The site on this target, a VOC domain-containing protein from Chloroflexota, combines aromatic and aliphatic side chains on β-strands with acidic residues on the strands and neighboring loops. A binder has to cover the nonpolar surface while accommodating carboxylates that are costly to strip of water. All structures and effects on binding described here were predicted computationally, and none was measured in a laboratory.

Target sequence: MPVLGISYVAVWSKNLAANRHVFANVLELPISYEDENIVVFETDGAQLVLQRATGADEHLDGTIQFGFHVTELEEVTRALIEAGQTIELDREELGMKQRVTVLRLSSGQSVEFIGE

Starting minibinder, 75 residues: MTRREREAFILLAILGESFREYDRALRAGDDDEARRLRRRIIDVADELDKMSPPPDAEARRAFVRRKLDELEAAR

In silico complex, binder last:
Amino acid sequence: MPVLGISYVAVWSKNLAANRHVFANVLELPISYEDENIVVFETDGAQLVLQRATGADEHLDGTIQFGFHVTELEEVTRALIEAGQTIELDREELGMKQRVTVLRLSSGQSVEFIGE
Amino acid sequence: MTRREREAFILLAILGESFREYDRALRAGDDDEARRLRRRIIDVADELDKMSPPPDAEARRAFVRRKLDELEAAR
């Protein structure tokens, strides 16, 4: 199976600053990327992402999303389709030979698979 | 994956999501959100370019420009 593993876990939060304090200052996780609406923390495995839940996304507060890095996106996507899964985004190009497939779980969450 | 590879990978994921959010903002006529997301796309792409050999950075800049043009024309 070409799936390598979960590469990130994203947590949506209305109060990004408070959650940033917990991970950056209390737990001392290093930040690898940051802007007004996103903070990415380095961990020894999957990266932790905090996303600001504002505007149209306010209802996402407290939810979790995640993504996988895969080595053969074609094989993963075909397996999902053959299994009858709902594909929200089918091998969309991201440039530099990278593509993304987005699976929608029956529970409503979206899961990303990104790779070549 | 190495730390550098993880940093590049997450930026690529953010870039992809930002294109999709930008498309939605353009279709909704949300000019403030579209402006914000366009800036994020450029900023994230610039960070990725710093991690890339020059030919790959040039290719990414071309891809980003083409993608932005496509989304804006489809509005």
């Amino acid at each position: 199976m070409p799936v390598l593993g979960i590469s990130y876990v994203a947590v949506w939060s209305k109060n990004l600053a408070a959650n940033r304090h917990v991970f950056a200052n209390v737990l001392e996780l290093p930040i690898s990327y940051e802007d007004e609406n996103i903070v990415v923390f380095e961990t020894d495995g999957a990266q932790l992402v905090l996303q600001r839940a504002t505007g149209a996304d306010e209802h996402l507060d407290g939810t979790i999303q995640f993504g996988f890095h895969v080595t053969e996106l074609e094989e993963v996507t075909r397996a999902l389709i053959e299994a009858g899964q709902t594909i929200e985004l089918d091998r969309e190009e991201l440039g530099m030979k990278q593509r993304v497939t987005v699976l929608r779980l029956s529970s409503g969450q979206s899961v990303e698979f990104i790779g070549e | 994956m190495t730390r550098r590879e993880r940093e590049a990978f997450i930026l690529l994921a953010i870039l992809g999501e930002s294109f999709r959010e930008y498309d939605r903002a353009l279709r909704a006529g949300d000019d403030d959100e579209a402006r914000r997301l366009r800036r994020r796309i450029i900023d994230v792409a610039d960070e990725l370019d710093k991690m890339s050999p020059p030919p790959d950075a040039e290719a990414r800049r071309a891809f980003v420009r083409r993608k932005l043009d496509e989304l804006e024309a489809a509005r």

In the starting model, the binder's first helix laid Phe9, Ile10, Leu11, Leu12 and Ile14 against the target's strands. The second helix reached target Tyr33, Asp35 and Ile38, and the third lay along target residues 92 to 96. Each trial made one replacement in the incumbent, the best design up to that point, beginning with this one.

Trial 1 introduced Ala59Phe in the third helix. Versus the incumbent, the variant was predicted to be the weaker binder. Ala59 had only grazed Met96 in a target loop, and with phenylalanine the complex could not be modelled with confidence. Aromatic rings often pack well against methionine, but this one may have been too large or rigid for the space.

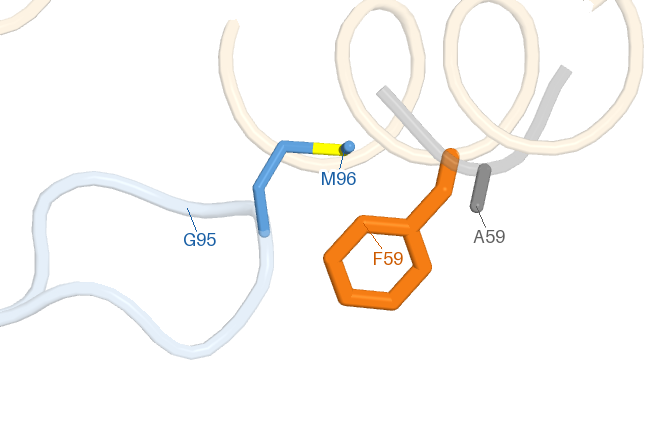
Ala59Phe near target Gly95 and Met96, with the old side chain in gray, the new one in orange and target residues in blue. Here and below, any dashes link polar atoms that lie close in one sampled model; some don't hold up in repeat predictions, and the text doesn't count them.

In trial 2, the predicted effect of Ala13Val, in the first helix, was about neutral. The alanine had made marginal contact with target Tyr8, Glu112 and Ile114. Valine packed against Tyr8 and formed a backbone hydrogen bond to target Gln47, but the binder adopted a different pose. The added bulk thus appeared to rearrange the interface without improving it, and the incumbent was retained.

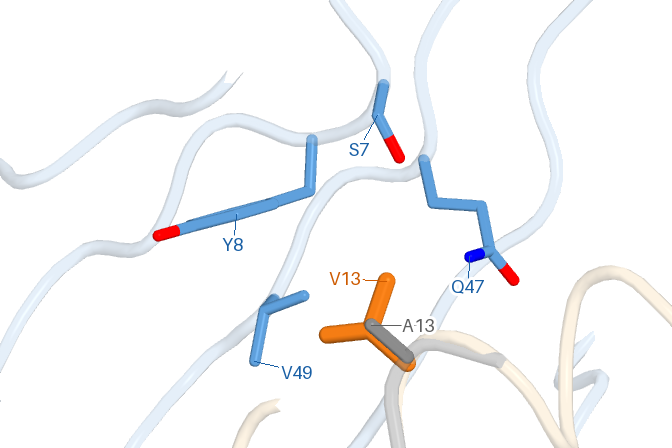
Ala13Val with target Ser7, Tyr8, Gln47 and Val49, the old binder superimposed on the new pose.

With Arg3Leu, in trial 3, the binder was expected to bind the target less strongly. Arg3, near the start of the first helix, had rested against target Glu42, and the leucine variant had no reliable placement. The binder's own Glu7 also lay close to Glu42, so the arginine's positive charge may have offset a repulsion that leucine could not.

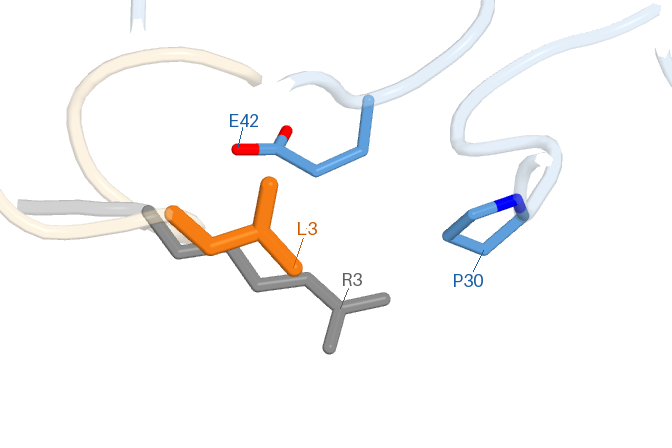
Arg3Leu overlaid on the incumbent's pose, near target Pro30 and Glu42.

Trial 4 made the replacement Arg40Thr in the second helix, and the prediction placed it below the incumbent. Arg40 had formed a salt bridge with target Asp35 while packing against target Ile38. No dependable pose emerged with threonine, which is short and neutral and probably could supply neither interaction.

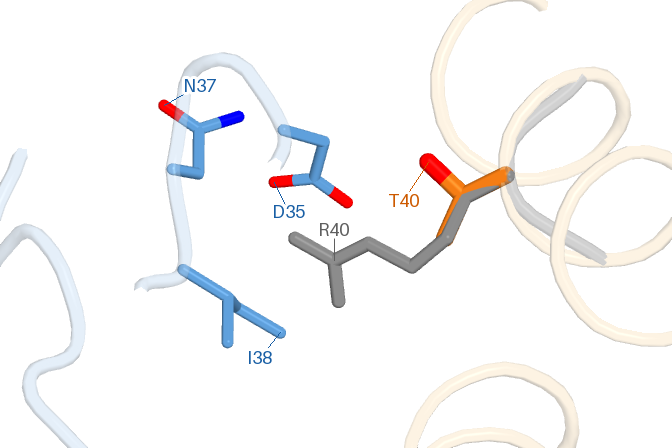
Arg40Thr overlaid on the incumbent's pose, near target Asp35, Asn37 and Ile38.

The Ile14Val variant of trial 5 was predicted to be a weaker binder than the incumbent. From the first helix, Ile14 had packed against target Tyr33 and Ile38, whereas the valine variant could not be positioned with confidence. Valine keeps the branched, nonpolar character and is only one carbon smaller, which suggested that the reach of the side chain mattered here.

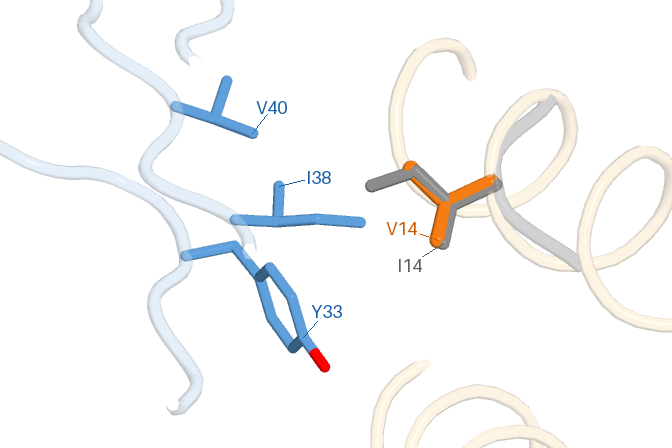
Ile14Val overlaid on the incumbent's pose, near target Tyr33, Ile38 and Val40.

In trial 6, the computed effect of Ile10Gln on binding was strongly detrimental. Ile10, in the first helix, had sat among target Tyr8, Val40, Gln47 and Val49, a largely nonpolar patch of strand surface. With glutamine, the binding mode became uncertain. A buried amide needs hydrogen-bond partners to replace the water it gives up, and this patch probably offered too few.

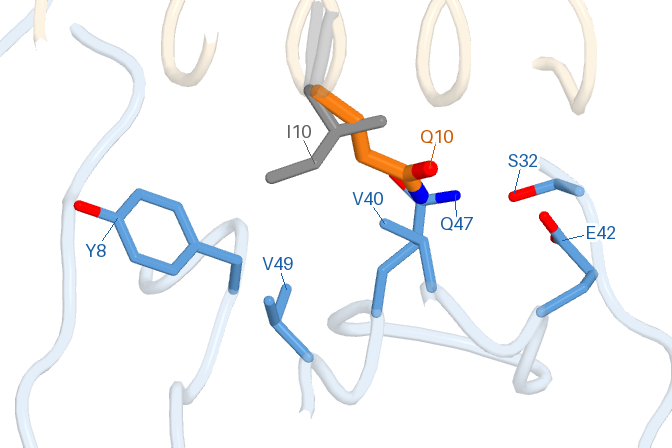
Ile10Gln overlaid on the incumbent's pose, with target residues including Tyr8, Val40, Gln47 and Val49.

Carrying Ala59Ile, in trial 7, the binder was expected to bind about as strongly as before. Isoleucine turned the alanine's glancing contact with target Met96 into real packing, yet brought no clear advantage and was not kept. Together with trial 1, this suggested that position 59 had room for a medium aliphatic side chain but not for an aromatic ring.

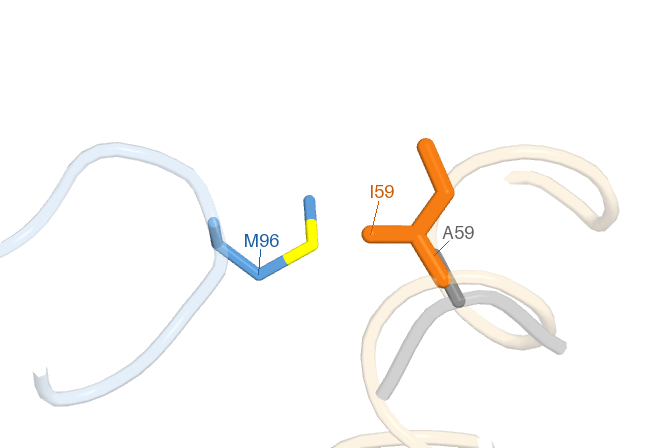
Ala59Ile beside target Met96.

Arg60Met, at the next position in the third helix, was modelled in trial 8 and fell below the incumbent. Arg60 had scarcely reached target Met96, yet the methionine variant lacked a well-defined pose. So slight a contact did not explain the loss.

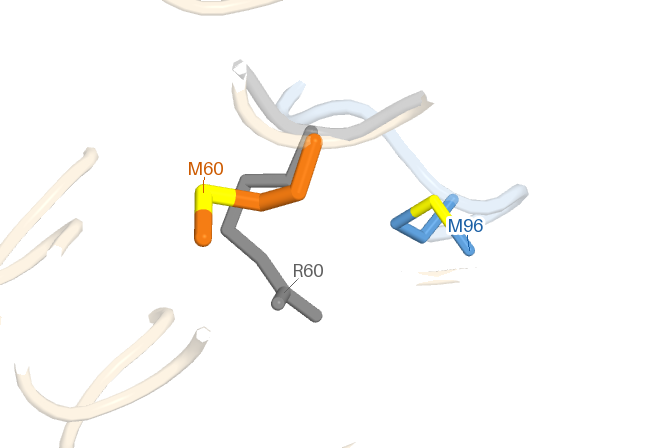
Arg60Met overlaid on the incumbent's pose, near target Met96.

Trial 9 introduced Arg36Phe in the second helix, giving what was predicted to be a weaker binder than the incumbent. The arginine had only brushed target Asn37, and no trustworthy complex was obtained with phenylalanine. The contact itself accounted for little, although a cation is plausibly better suited than an aromatic ring to the vicinity of target Asp35 and Glu36.

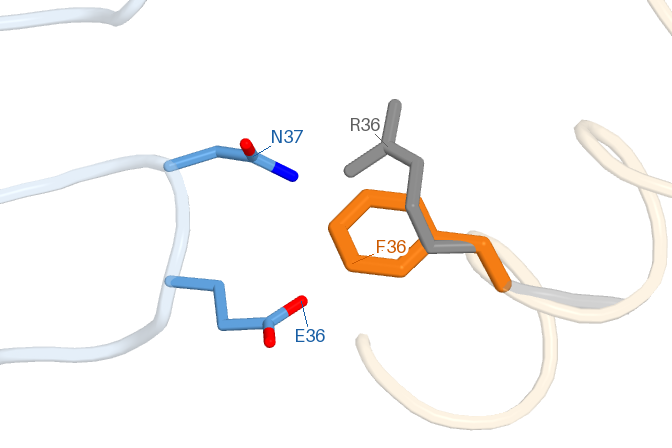
Arg36Phe overlaid on the incumbent's pose, near target Glu36 and Asn37.

In trial 10, the predicted effect of Arg3His was severely detrimental. The arginine's contact with target Glu42 gave way to a model with no settled pose. Histidine is polar, but it is shorter than arginine and mostly uncharged at neutral pH, so it was probably a poor partner for the carboxylate. The contacts did not show why it fared worse than leucine.

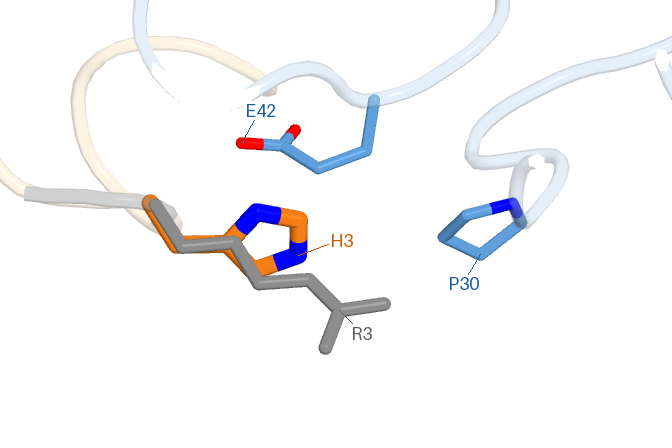
Arg3His overlaid on the incumbent's pose, near target Pro30 and Glu42.

With Arg3Ile, in trial 11, the binder was expected to bind less strongly. As with leucine and histidine, removing the arginine beside target Glu42 left the placement uncertain. The three substitutes differed in shape and polarity, but all lacked a long, positively charged side chain, which was the likeliest common cause.

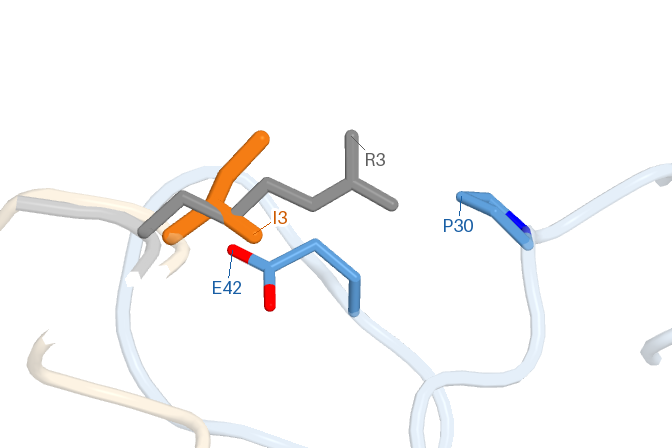
Arg3Ile overlaid on the incumbent's pose, near target Pro30 and Glu42.

Trial 12 made the replacement Glu21Gln in the first helix, and the prediction placed it far above the incumbent. Glu21 had held no consistent contact with the target, whereas Gln21 formed a hydrogen bond to Asp57 in a target loop. Elsewhere, binder Ala13 now packed against target Tyr8, and binder Arg36 gained a salt bridge with target Glu36. Exchanging a carboxylate for an amide of nearly the same size probably removed a repulsion from Asp57 while supplying a hydrogen-bond donor. This variant became the incumbent.

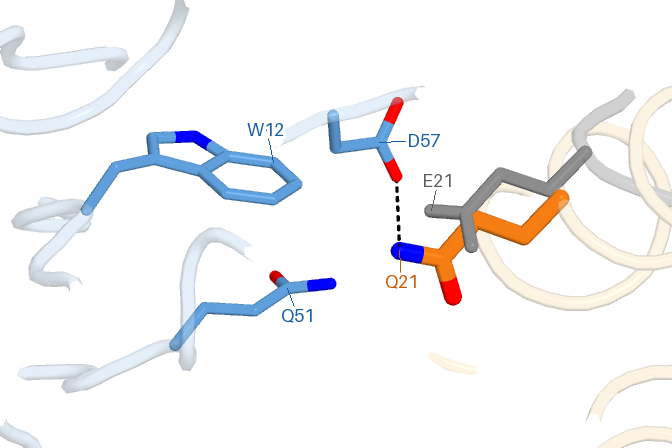
Glu21Gln with target Trp12, Gln51 and Asp57.

Versus the new incumbent, the Asp56Asn variant of trial 13 was predicted to be by far the weaker binder. Asp56, at the start of the third helix, had packed against target Met96, and the asparagine variant could not be placed reliably. That contact did not explain the result, since the two side chains are similar in shape. The aspartate may have stabilized the binder's own helix. In any case, the benefit of exchanging an acid for an amide did not extend to this position.

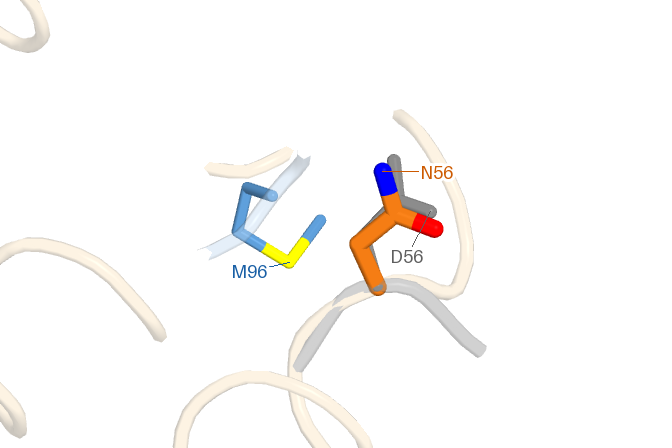
Asp56Asn overlaid on the incumbent's pose, near target Met96.

In trial 14, the computed effect of Arg40Gln was strongly detrimental. The incumbent's Arg40 paired with target Asp35 and lay against target Ile38, while the glutamine variant yielded no credible pose. Glutamine is longer than the threonine of trial 4 and can donate hydrogen bonds, but it is likewise neutral. Both results pointed to a need for arginine's charge, perhaps together with its full length.

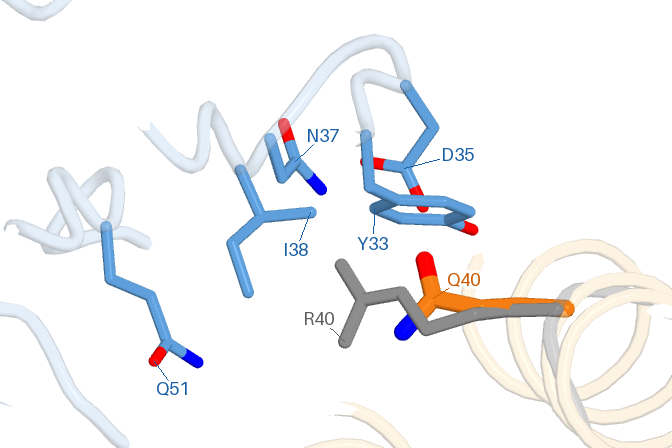
Arg40Gln overlaid on the incumbent's pose, with target residues including Tyr33, Asp35 and Ile38.

With Glu33Tyr in the second helix, in trial 15, the binder was expected to bind more strongly. Glu33 had made only fleeting contact with target Asn37. The tyrosine packed against Thr54, Ala56 and Asp57 of a target loop and hydrogen-bonded to Asp57. In addition, binder Gln21 came to rest on target Trp12, and binder Asp30 formed a hydrogen bond to the backbone of target Ala56. The gain plausibly came from a ring that covered the loop, a hydroxyl suited to its aspartate, and the removal of another negative charge near an acidic surface. The variant, which also carried Gln21, became the incumbent.

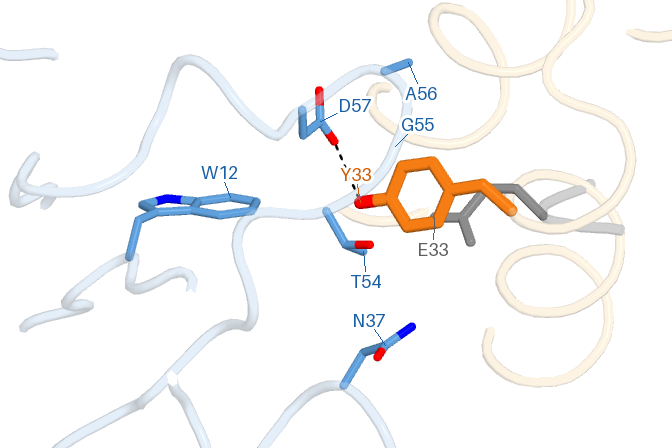
Glu33Tyr with target residues including Asn37, Thr54, Ala56 and Asp57.

Arg24Met, in the first helix, was modelled in trial 16 and came out below the incumbent. Arg24 had formed a salt bridge with target Asp57, whereas methionine kept no stable contact with the target. The packing of binder Ala13 on target Tyr8 and of binder Gln21 on target Trp12 was also lost. The ion pair therefore seemed to help hold a longer stretch of the helix in place.

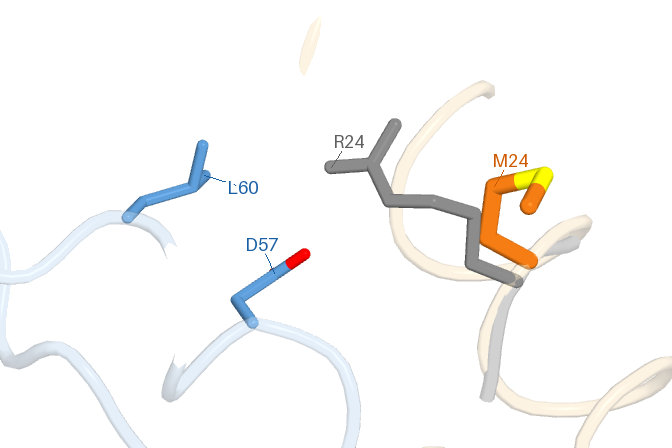
Arg24Met with target Asp57 and Leu60.

The best design overall was that of trial 15, which carried Glu21Gln/Glu33Tyr. It was predicted to bind far better than the starting design, and its interface was modelled with confidence. In that model, binder Gln21 hydrogen-bonded to target Gln51 rather than Asp57, which was engaged by binder Arg24 and Tyr33. Binder Arg3 formed a salt bridge with target Glu42.

Final sequence: MTRREREAFILLAILGESFRQYDRALRAGDDDYARRLRRRIIDVADELDKMSPPPDAEARRAFVRRKLDELEAAR

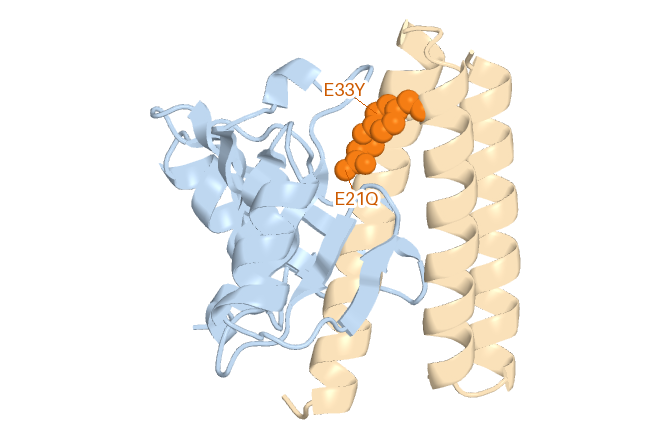
The final complex, with the target in pale blue, the binder in pale orange and the side chains that differ from the start as orange spheres.

The predictions favored a nonpolar first-helix face bordered by cations and hydrogen-bond donors. At the center, the binder was best served by isoleucine at position 10, against target Tyr8, Val40 and Val49, and at position 14, against target Ile38. Binder Phe9, Leu11, Leu12, Val44 and Phe63 extended the packing, although they were never varied. Around this core, the models preferred arginines at binder positions 3, 24, 36 and 40, facing target Glu42, Asp57, Glu36 and Asp35, respectively. Near target Trp12 and the Asp57 loop, they favored a neutral amide at binder position 21 and a tyrosine at position 33 over glutamates.

The predictions argued against a polar side chain at binder position 10, a shorter one at 14, an aromatic ring at 59, and the removal of any of those arginines. They also favored keeping binder Asp56 and Arg60, for reasons the contacts left open, and gave no reward for modest extra bulk at positions 13 and 59.